Designing a nanobody against chemotaxis protein CheX

The target is chemotaxis protein CheX from Alphaproteobacteria, possibly a single domain of it: MSELAAPAVVSLSPVLDLQAAEPLRAELMALRGRPLTLDASQVTRLGGLCLQVLMSARKMWAEDGHSLTVDQPSSGFSEQLAAFGEPELQFGA

The starting nanobody, numbered sequentially and not by an antibody scheme, is: EVQLVESGGGLVKPGGSLRLSCAASGFLIGFAVMAWFRQAPGKEREFVSKIDFDGSTKYADSVKGRFTISRDNAKNSLYLQMNSLRAEDTAVYYCARNGDLSYDGFNIWGQGTLVTVSS

A model of the two together, with the target as the first chain:
């Protein structure tokens, strides 16, 4: 049995564009090592590079044996994700 | 609020097919590990199938080749296509999401949908 760690909660910025990608990556990497919940309720734009950051994080958390979830997705988040198609086909298919 | 709601259960004859749906709200299923479990009367809940974030799937041996798990990230929904149904497939089927801890299996559950396979 692994040692339990408390989940971290991070609110995603409303605009996840190209300029947000590196700050987002840095913030996520600082939280690596424990379960993570991302609150997507404020997101109005989701760019492809930020999506790649999120999918890479999901893979890293899975490798660590920790969950990473995206909770309360805004309509903007969901619409942009759908516009990119099946994310697993883009990054790991 | 995180919710999972199953639908699509019913009565079907042996050899028939059903498609179960699970509507998720409050989180994105594309970032979660999602699963189907089932519980027959008088038995413990058992694993049926799961789909991971990268689309990889796993099936219990008893359903392999007959059941197909899938998801639609745009509709935030999980599906279980059940073909070649048998009497032993009779159970309440539950949609589940992985927990928030590294060790645990699944701790977010729907209310279940009943599938009855009977002549």

Every structure and outcome below is computed, not measured.

The first mutant changes the nanobody's phenylalanine 31 to leucine, and its predicted grip on the target loosens. Phe31, in the CDR1 loop, rests against CheX's Leu54, Met55, Arg58 and Val70. Leucine is also hydrophobic but smaller, and may fill this patch poorly. The mutant cannot be placed reliably, and the starting design remains the current lead.

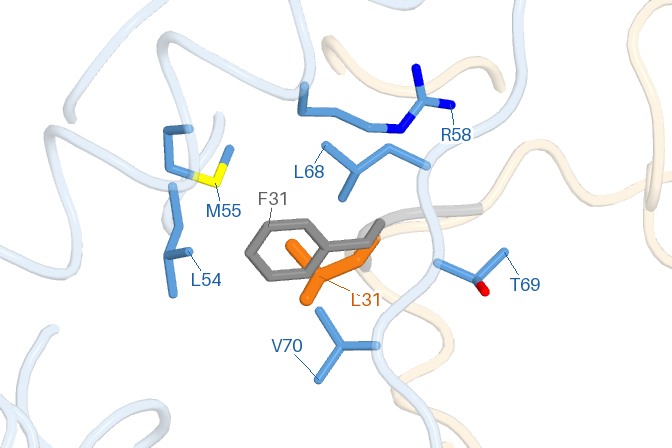
Phenylalanine 31 (gray) to leucine (orange), overlaid on the earlier pose, with CheX's Leu54, Met55, Arg58 and Val70 in blue. Dashes in these pictures mark polar contacts in a single prediction; some don't hold up in repeat predictions, and the text doesn't count them.

With phenylalanine 53 changed to tyrosine in CDR2, the nanobody is predicted to outperform the current lead. Both rings lie against the target's Arg58, Lys59 and Ala62, but Tyr53 also hydrogen bonds to Arg58 through its backbone, and the binder's Leu28 now reaches CheX's Leu81. A snugger fit may explain the gain, and Tyr53 is carried forward.

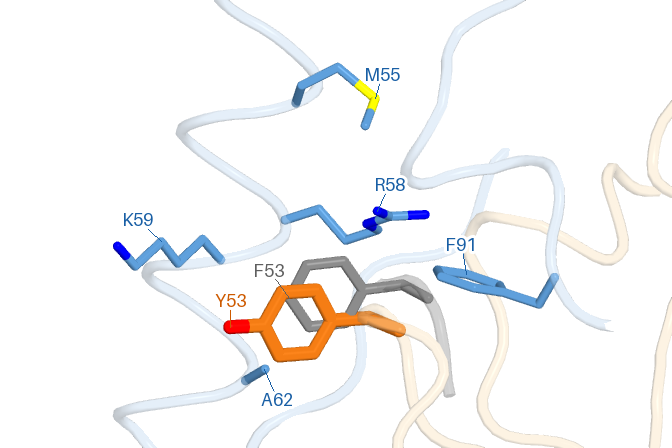
Phenylalanine 53 to tyrosine, with CheX's Arg58, Lys59 and Ala62.

Changing tyrosine 53 to aspartate and glycine 55 to isoleucine is expected to impair binding. Aspartate gives up the ring that lay along the target helix, while isoleucine adds bulk at a CDR2 position that had no lasting contact. No dependable pose emerges, and either substitution could be responsible.

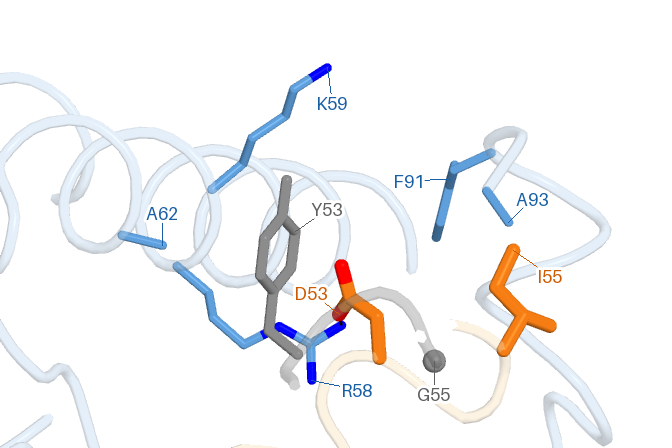
Tyrosine 53 to aspartate and glycine 55 to isoleucine, with CheX's Arg58, Lys59 and Ala62.

On changing phenylalanine 27 to isoleucine in CDR1, the modelled grip loosens sharply. Phe27 leans on the target's Asp71, and the mutant has no clear placement. A branched side chain may be a poor substitute for a flat ring here, though that contact alone hardly explains so large a loss.

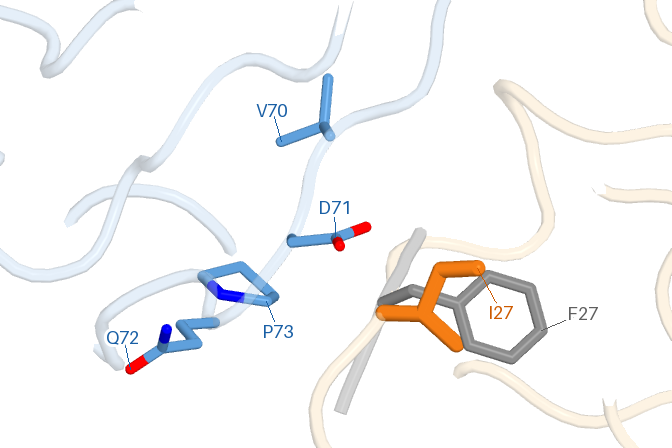
Phenylalanine 27 to isoleucine, with CheX's Val70 through Pro73.

The tyrosine 103 to aspartate form is predicted to perform worse than the current lead. Neither side chain at this CDR3 position touches CheX consistently. The nanobody shifts on the target, but the contacts do not say why.

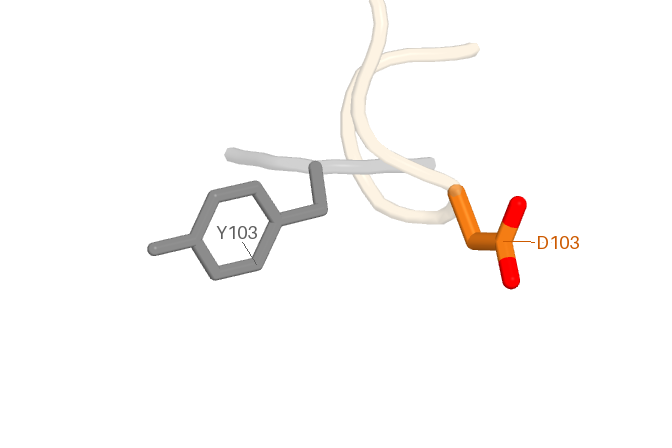
Tyrosine 103 to aspartate, with the earlier binder overlaid on the new pose and no CheX residue near enough to draw.

Phenylalanine 31 to methionine is expected to impair binding severely. In the current lead, the ring sits among CheX's Leu54, Arg58, Leu68 and Val70, whereas the mutant finds no convincing pose. Taken with the leucine result, this suggests that the site needs the breadth and rigidity of a ring as well as its hydrophobicity.

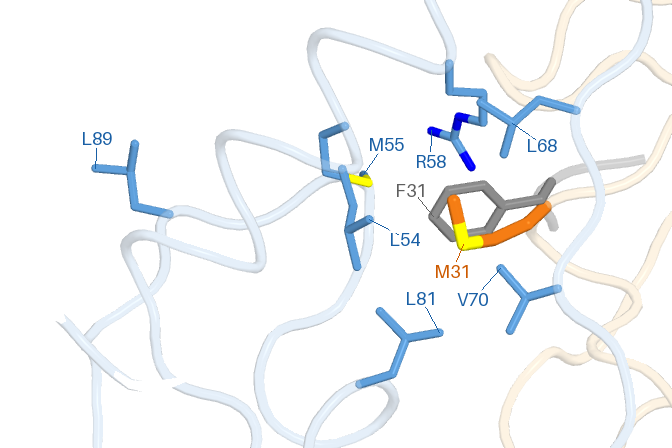
Phenylalanine 31 to methionine, with CheX's Leu54, Arg58, Leu68 and Val70.

With glycine 30 changed to tyrosine in CDR1 and aspartate 54 to glycine in CDR2, the predicted grip neither tightens nor loosens. Tyr30 keeps glycine's backbone hydrogen bond to the target's Arg58, lies against Arg58, Pro87 and Glu88, and hydrogen bonds to Glu88. However, the nanobody moves, position 54 stops grazing CheX's Phe91, and Tyr53 leaves CheX's Lys59. Gains and losses may cancel, and neither substitution is kept.

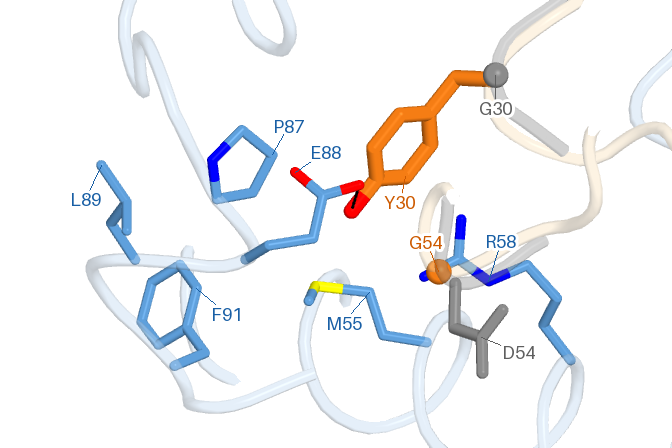
Glycine 30 to tyrosine and aspartate 54 to glycine, with CheX's Arg58, Pro87, Glu88 and Phe91.

A mutant combining glycine 55 to serine with leucine 101 to isoleucine is computed to perform on a par with the current lead. Ser55, like the glycine, stays out of the interface. Ile101 in CDR3 gains contact with the target's Gly65 and His66, with no evident net benefit, so the lead is unchanged.

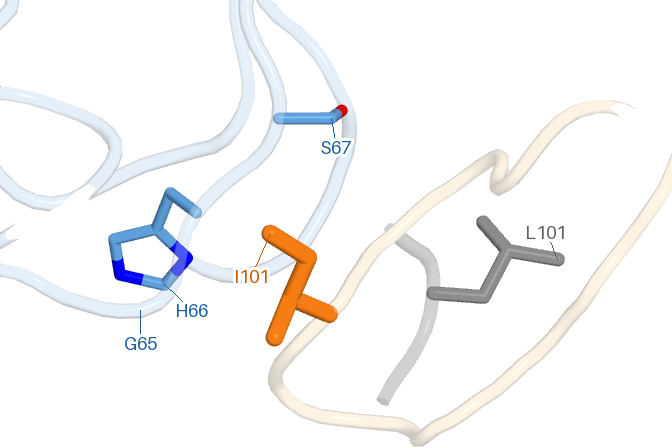
Leucine 101 to isoleucine, with the earlier binder overlaid on the new pose beside CheX's Gly65, His66 and Ser67.

Valine 33 to aspartate is predicted to improve binding greatly. Val33 in CDR1 has no regular partner, but Asp33 forms a salt bridge with the target's Arg58. The binder's Phe31 and Tyr53 already flank this arginine, so the carboxylate plausibly completes the site by answering its positive charge. Both rings also gain contact with CheX's Phe91. Although the binder's Asp72 comes close to the similarly charged Glu88 of CheX, this mutant becomes the current lead.

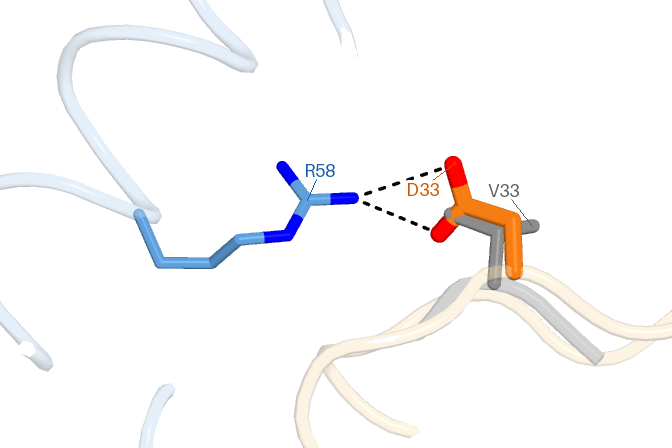
Valine 33 to aspartate, with CheX's Arg58.

When leucine 28 goes to asparagine and aspartate 33 to glutamate, the modelled grip loosens greatly. Leu28 in CDR1 pairs its backbone with the target's Val70 and nestles against Val70, Pro73 and Phe77, a greasy setting ill suited to a polar amide. Glutamate keeps the charge but may be too long for the bridge to CheX's Arg58. The mutant has no reliable pose, and the two effects cannot be separated.

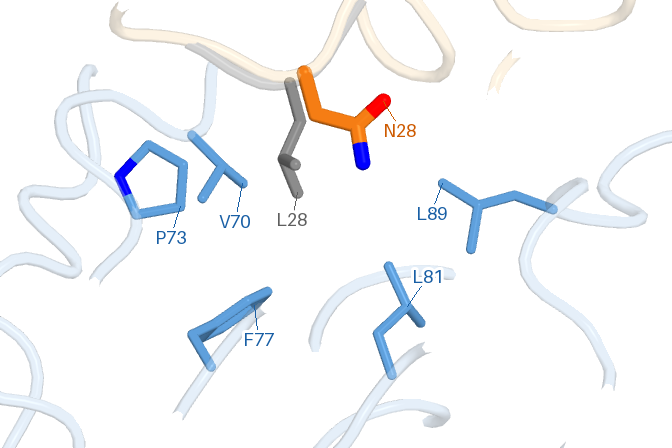
Leucine 28 to asparagine, overlaid on the earlier pose, with CheX's Val70, Pro73 and Phe77.

The form carrying phenylalanine 27 to tyrosine and tyrosine 53 to serine is predicted to fare far worse than the current lead. The first adds a hydroxyl to the ring beside CheX's Asp71. The second removes the ring that covers CheX's Arg58, Lys59, Ala62 and Phe91. That is the bigger chemical change, but the pose is uncertain and either could contribute.

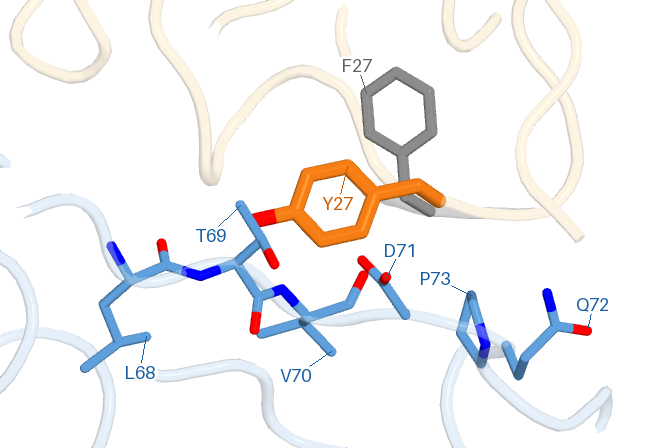
Phenylalanine 27 to tyrosine, overlaid on the earlier pose, with CheX's Leu68 through Pro73.

Glycine 26 to threonine in CDR1 is expected to weaken binding greatly. The backbone pairing with the target's Gln72 survives, but a further hydrogen bond to that residue disappears and the nanobody resettles. Its Phe31 loses CheX's Leu89 and Phe91, and its Tyr53 also loses Phe91. Glycine may permit a loop shape that threonine resists.

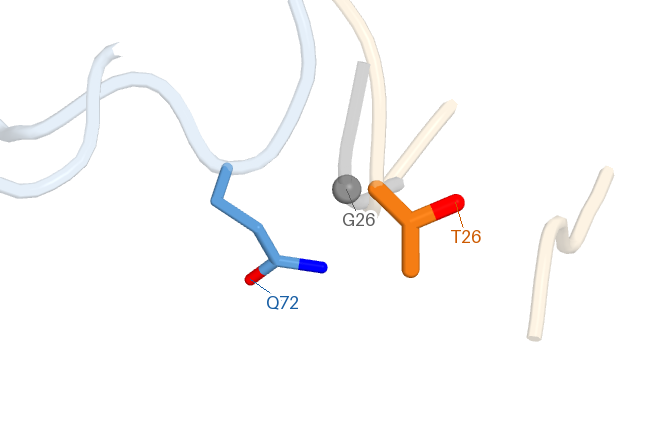
Glycine 26 to threonine, with CheX's Gln72.

With leucine 28 changed to isoleucine and tyrosine 53 to glutamate, the computed grip is far looser. Ile28 preserves leucine's contacts and adds the target's Leu81. Glu53 keeps only CheX's Arg58 among the ring's former partners, and the binder's Phe31 parts from CheX's Leu89 and Phe91. The contacts point toward position 53, though this pair cannot establish that.

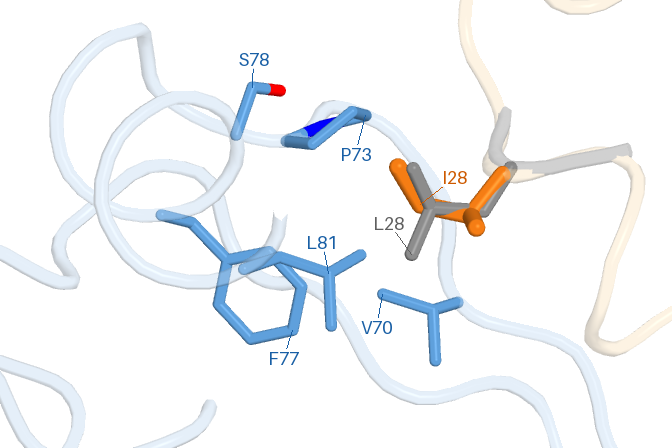
Leucine 28 to isoleucine, with CheX's Val70, Pro73, Phe77 and Leu81.

Phenylalanine 31 to methionine, now with Asp33 in place, is predicted to perform far worse than the current lead. Here Phe31 touches the target's Leu54, Met55, Arg58, Leu68, Val70, Leu89 and Phe91, and its backbone hydrogen bonds to Arg58. Methionine again yields no trustworthy pose, so Asp33 apparently cannot make up for the missing ring.

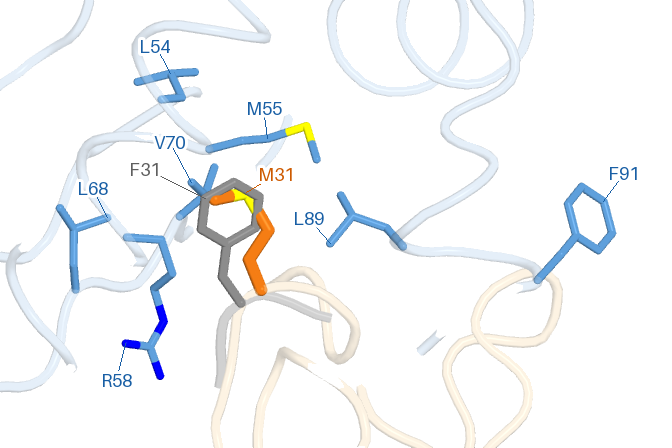
Phenylalanine 31 to methionine, with CheX's Leu54, Met55, Arg58, Val70 and Phe91.

Glycine 30 to phenylalanine is expected to impair binding. Gly30 only brushes the target's Leu89 and Phe91, while the new ring reaches its Met55, Leu81, Pro87 and Glu88. The binder's Tyr103 also meets CheX's Leu4. Yet neighboring Phe31 loses CheX's Met55, Leu68 and Leu89, suggesting that the added ring disturbs a more valuable one.

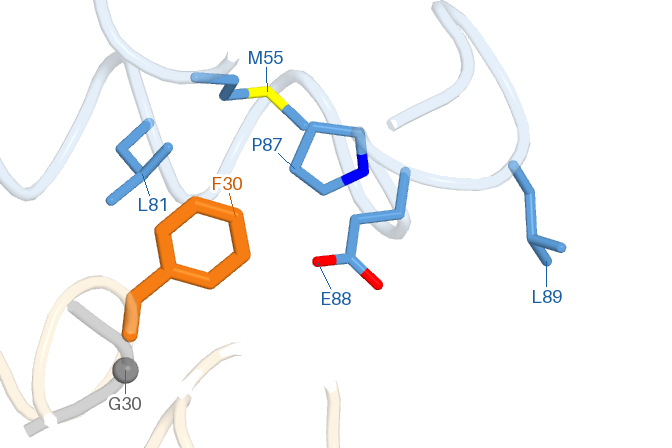
Glycine 30 to phenylalanine, with CheX's Met55, Leu81, Pro87 and Glu88.

After changing tyrosine 53 to glycine and leucine 101 to phenylalanine, the predicted grip slackens greatly. Gly53 offers only a backbone hydrogen bond to the target's Arg58, and position 101 moves from CheX's Gly65 and His66 to its Ala6 and Pro7. The altered pose brings some new contacts, but costs the binder's Phe31 its bond to CheX's Arg58 and its hold on Leu89 and Phe91. It also puts the binder's Arg71 near that positive arginine. Either substitution could drive the move.

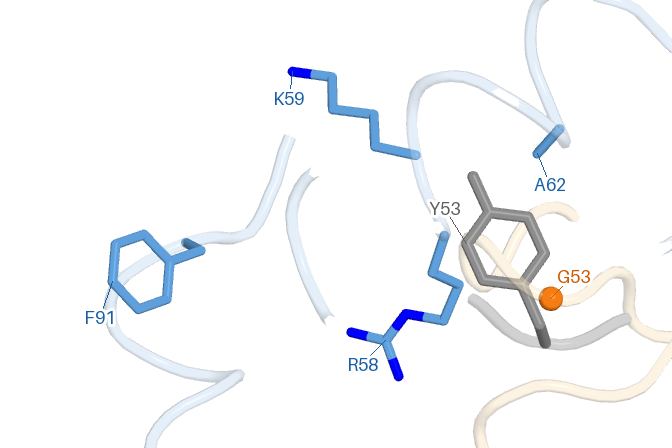
Tyrosine 53 to glycine, with CheX's Arg58, Lys59, Ala62 and Phe91.

The form with leucine 101 changed to proline and phenylalanine 106 to tyrosine, both in CDR3, is predicted to perform better than the current lead. Where leucine met the target's Gly65 and His66, Pro101 meets His66 and Ser67. The backbones of the binder's Asn98 and Ser102 gain hydrogen bonds to CheX's Ser67 and Gly65, respectively. Proline may stiffen the loop in a useful shape. Neither ring at position 106 holds the target, but an indirect effect is possible. Both substitutions are kept.

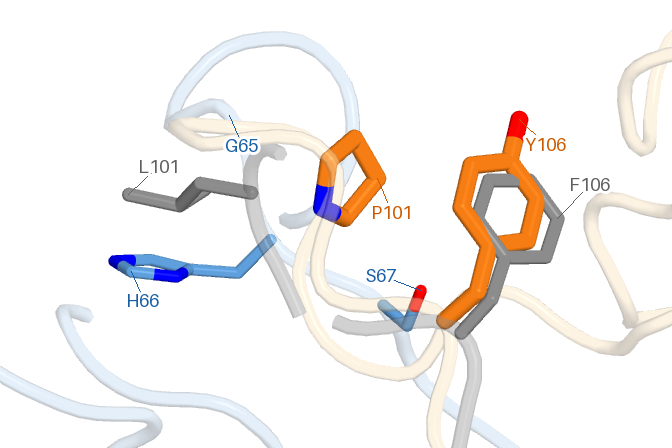
Leucine 101 to proline and phenylalanine 106 to tyrosine, with CheX's Gly65, His66 and Ser67.

Tyrosine 53 to methionine together with tyrosine 103 to lysine is expected to impair binding severely. The mutant loses one ring from the target's Arg58, Lys59, Ala62 and Phe91, and another that now rests on its Leu4. No reliable placement remains, and both losses may matter.

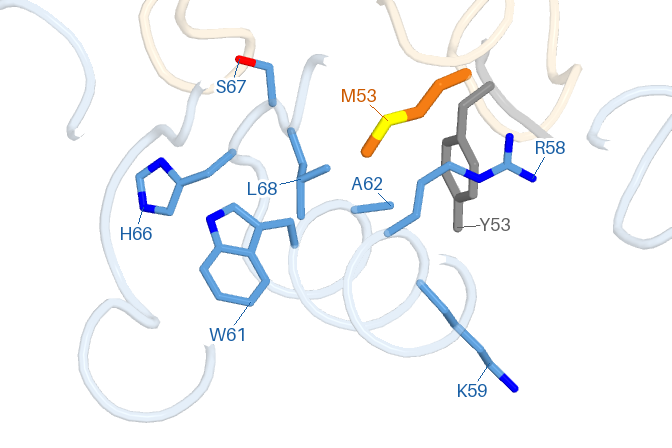
Tyrosine 53 to methionine, with CheX's Arg58, Lys59, Trp61 and Ala62.

The best design overall carries Asp33, Tyr53, Pro101 and Tyr106, and is predicted to bind far better than the start: EVQLVESGGGLVKPGGSLRLSCAASGFLIGFADMAWFRQAPGKEREFVSKIDYDGSTKYADSVKGRFTISRDNAKNSLYLQMNSLRAEDTAVYYCARNGDPSYDGYNIWGQGTLVTVSS

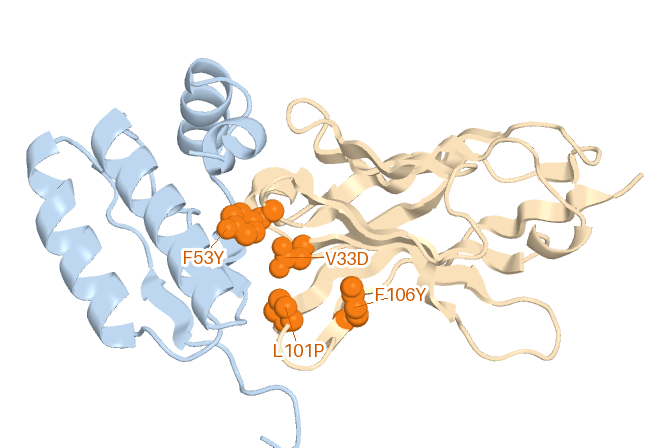
The final complex, with CheX in pale blue, the nanobody in pale orange and the substituted side chains as orange spheres.

The predictions favor a binder that surrounds CheX's Arg58 with phenylalanine at position 31, aspartate at 33 and an aromatic ring, preferably tyrosine, at 53. Along the target's Val70 to Pro73 stretch, they favor glycine at 26, phenylalanine at 27 and a hydrophobic side chain such as leucine at 28, whose backbone pairs with the target strand. In CDR3, Arg97 forms a salt bridge with CheX's Asp71, though no mutant tests it, and Pro101 with Tyr106 comes with added hydrogen bonds to CheX's Gly65 and Ser67.

The predictions argue against non-aromatic replacements at binder positions 27 and 31, threonine at 26, phenylalanine at 30 and aspartate at 103. Every mutant without a ring at 53 also fares worse, although each carries a second substitution. Extra contacts appear to be worth little when they pull Phe31 or Tyr53 away from their partners on the target.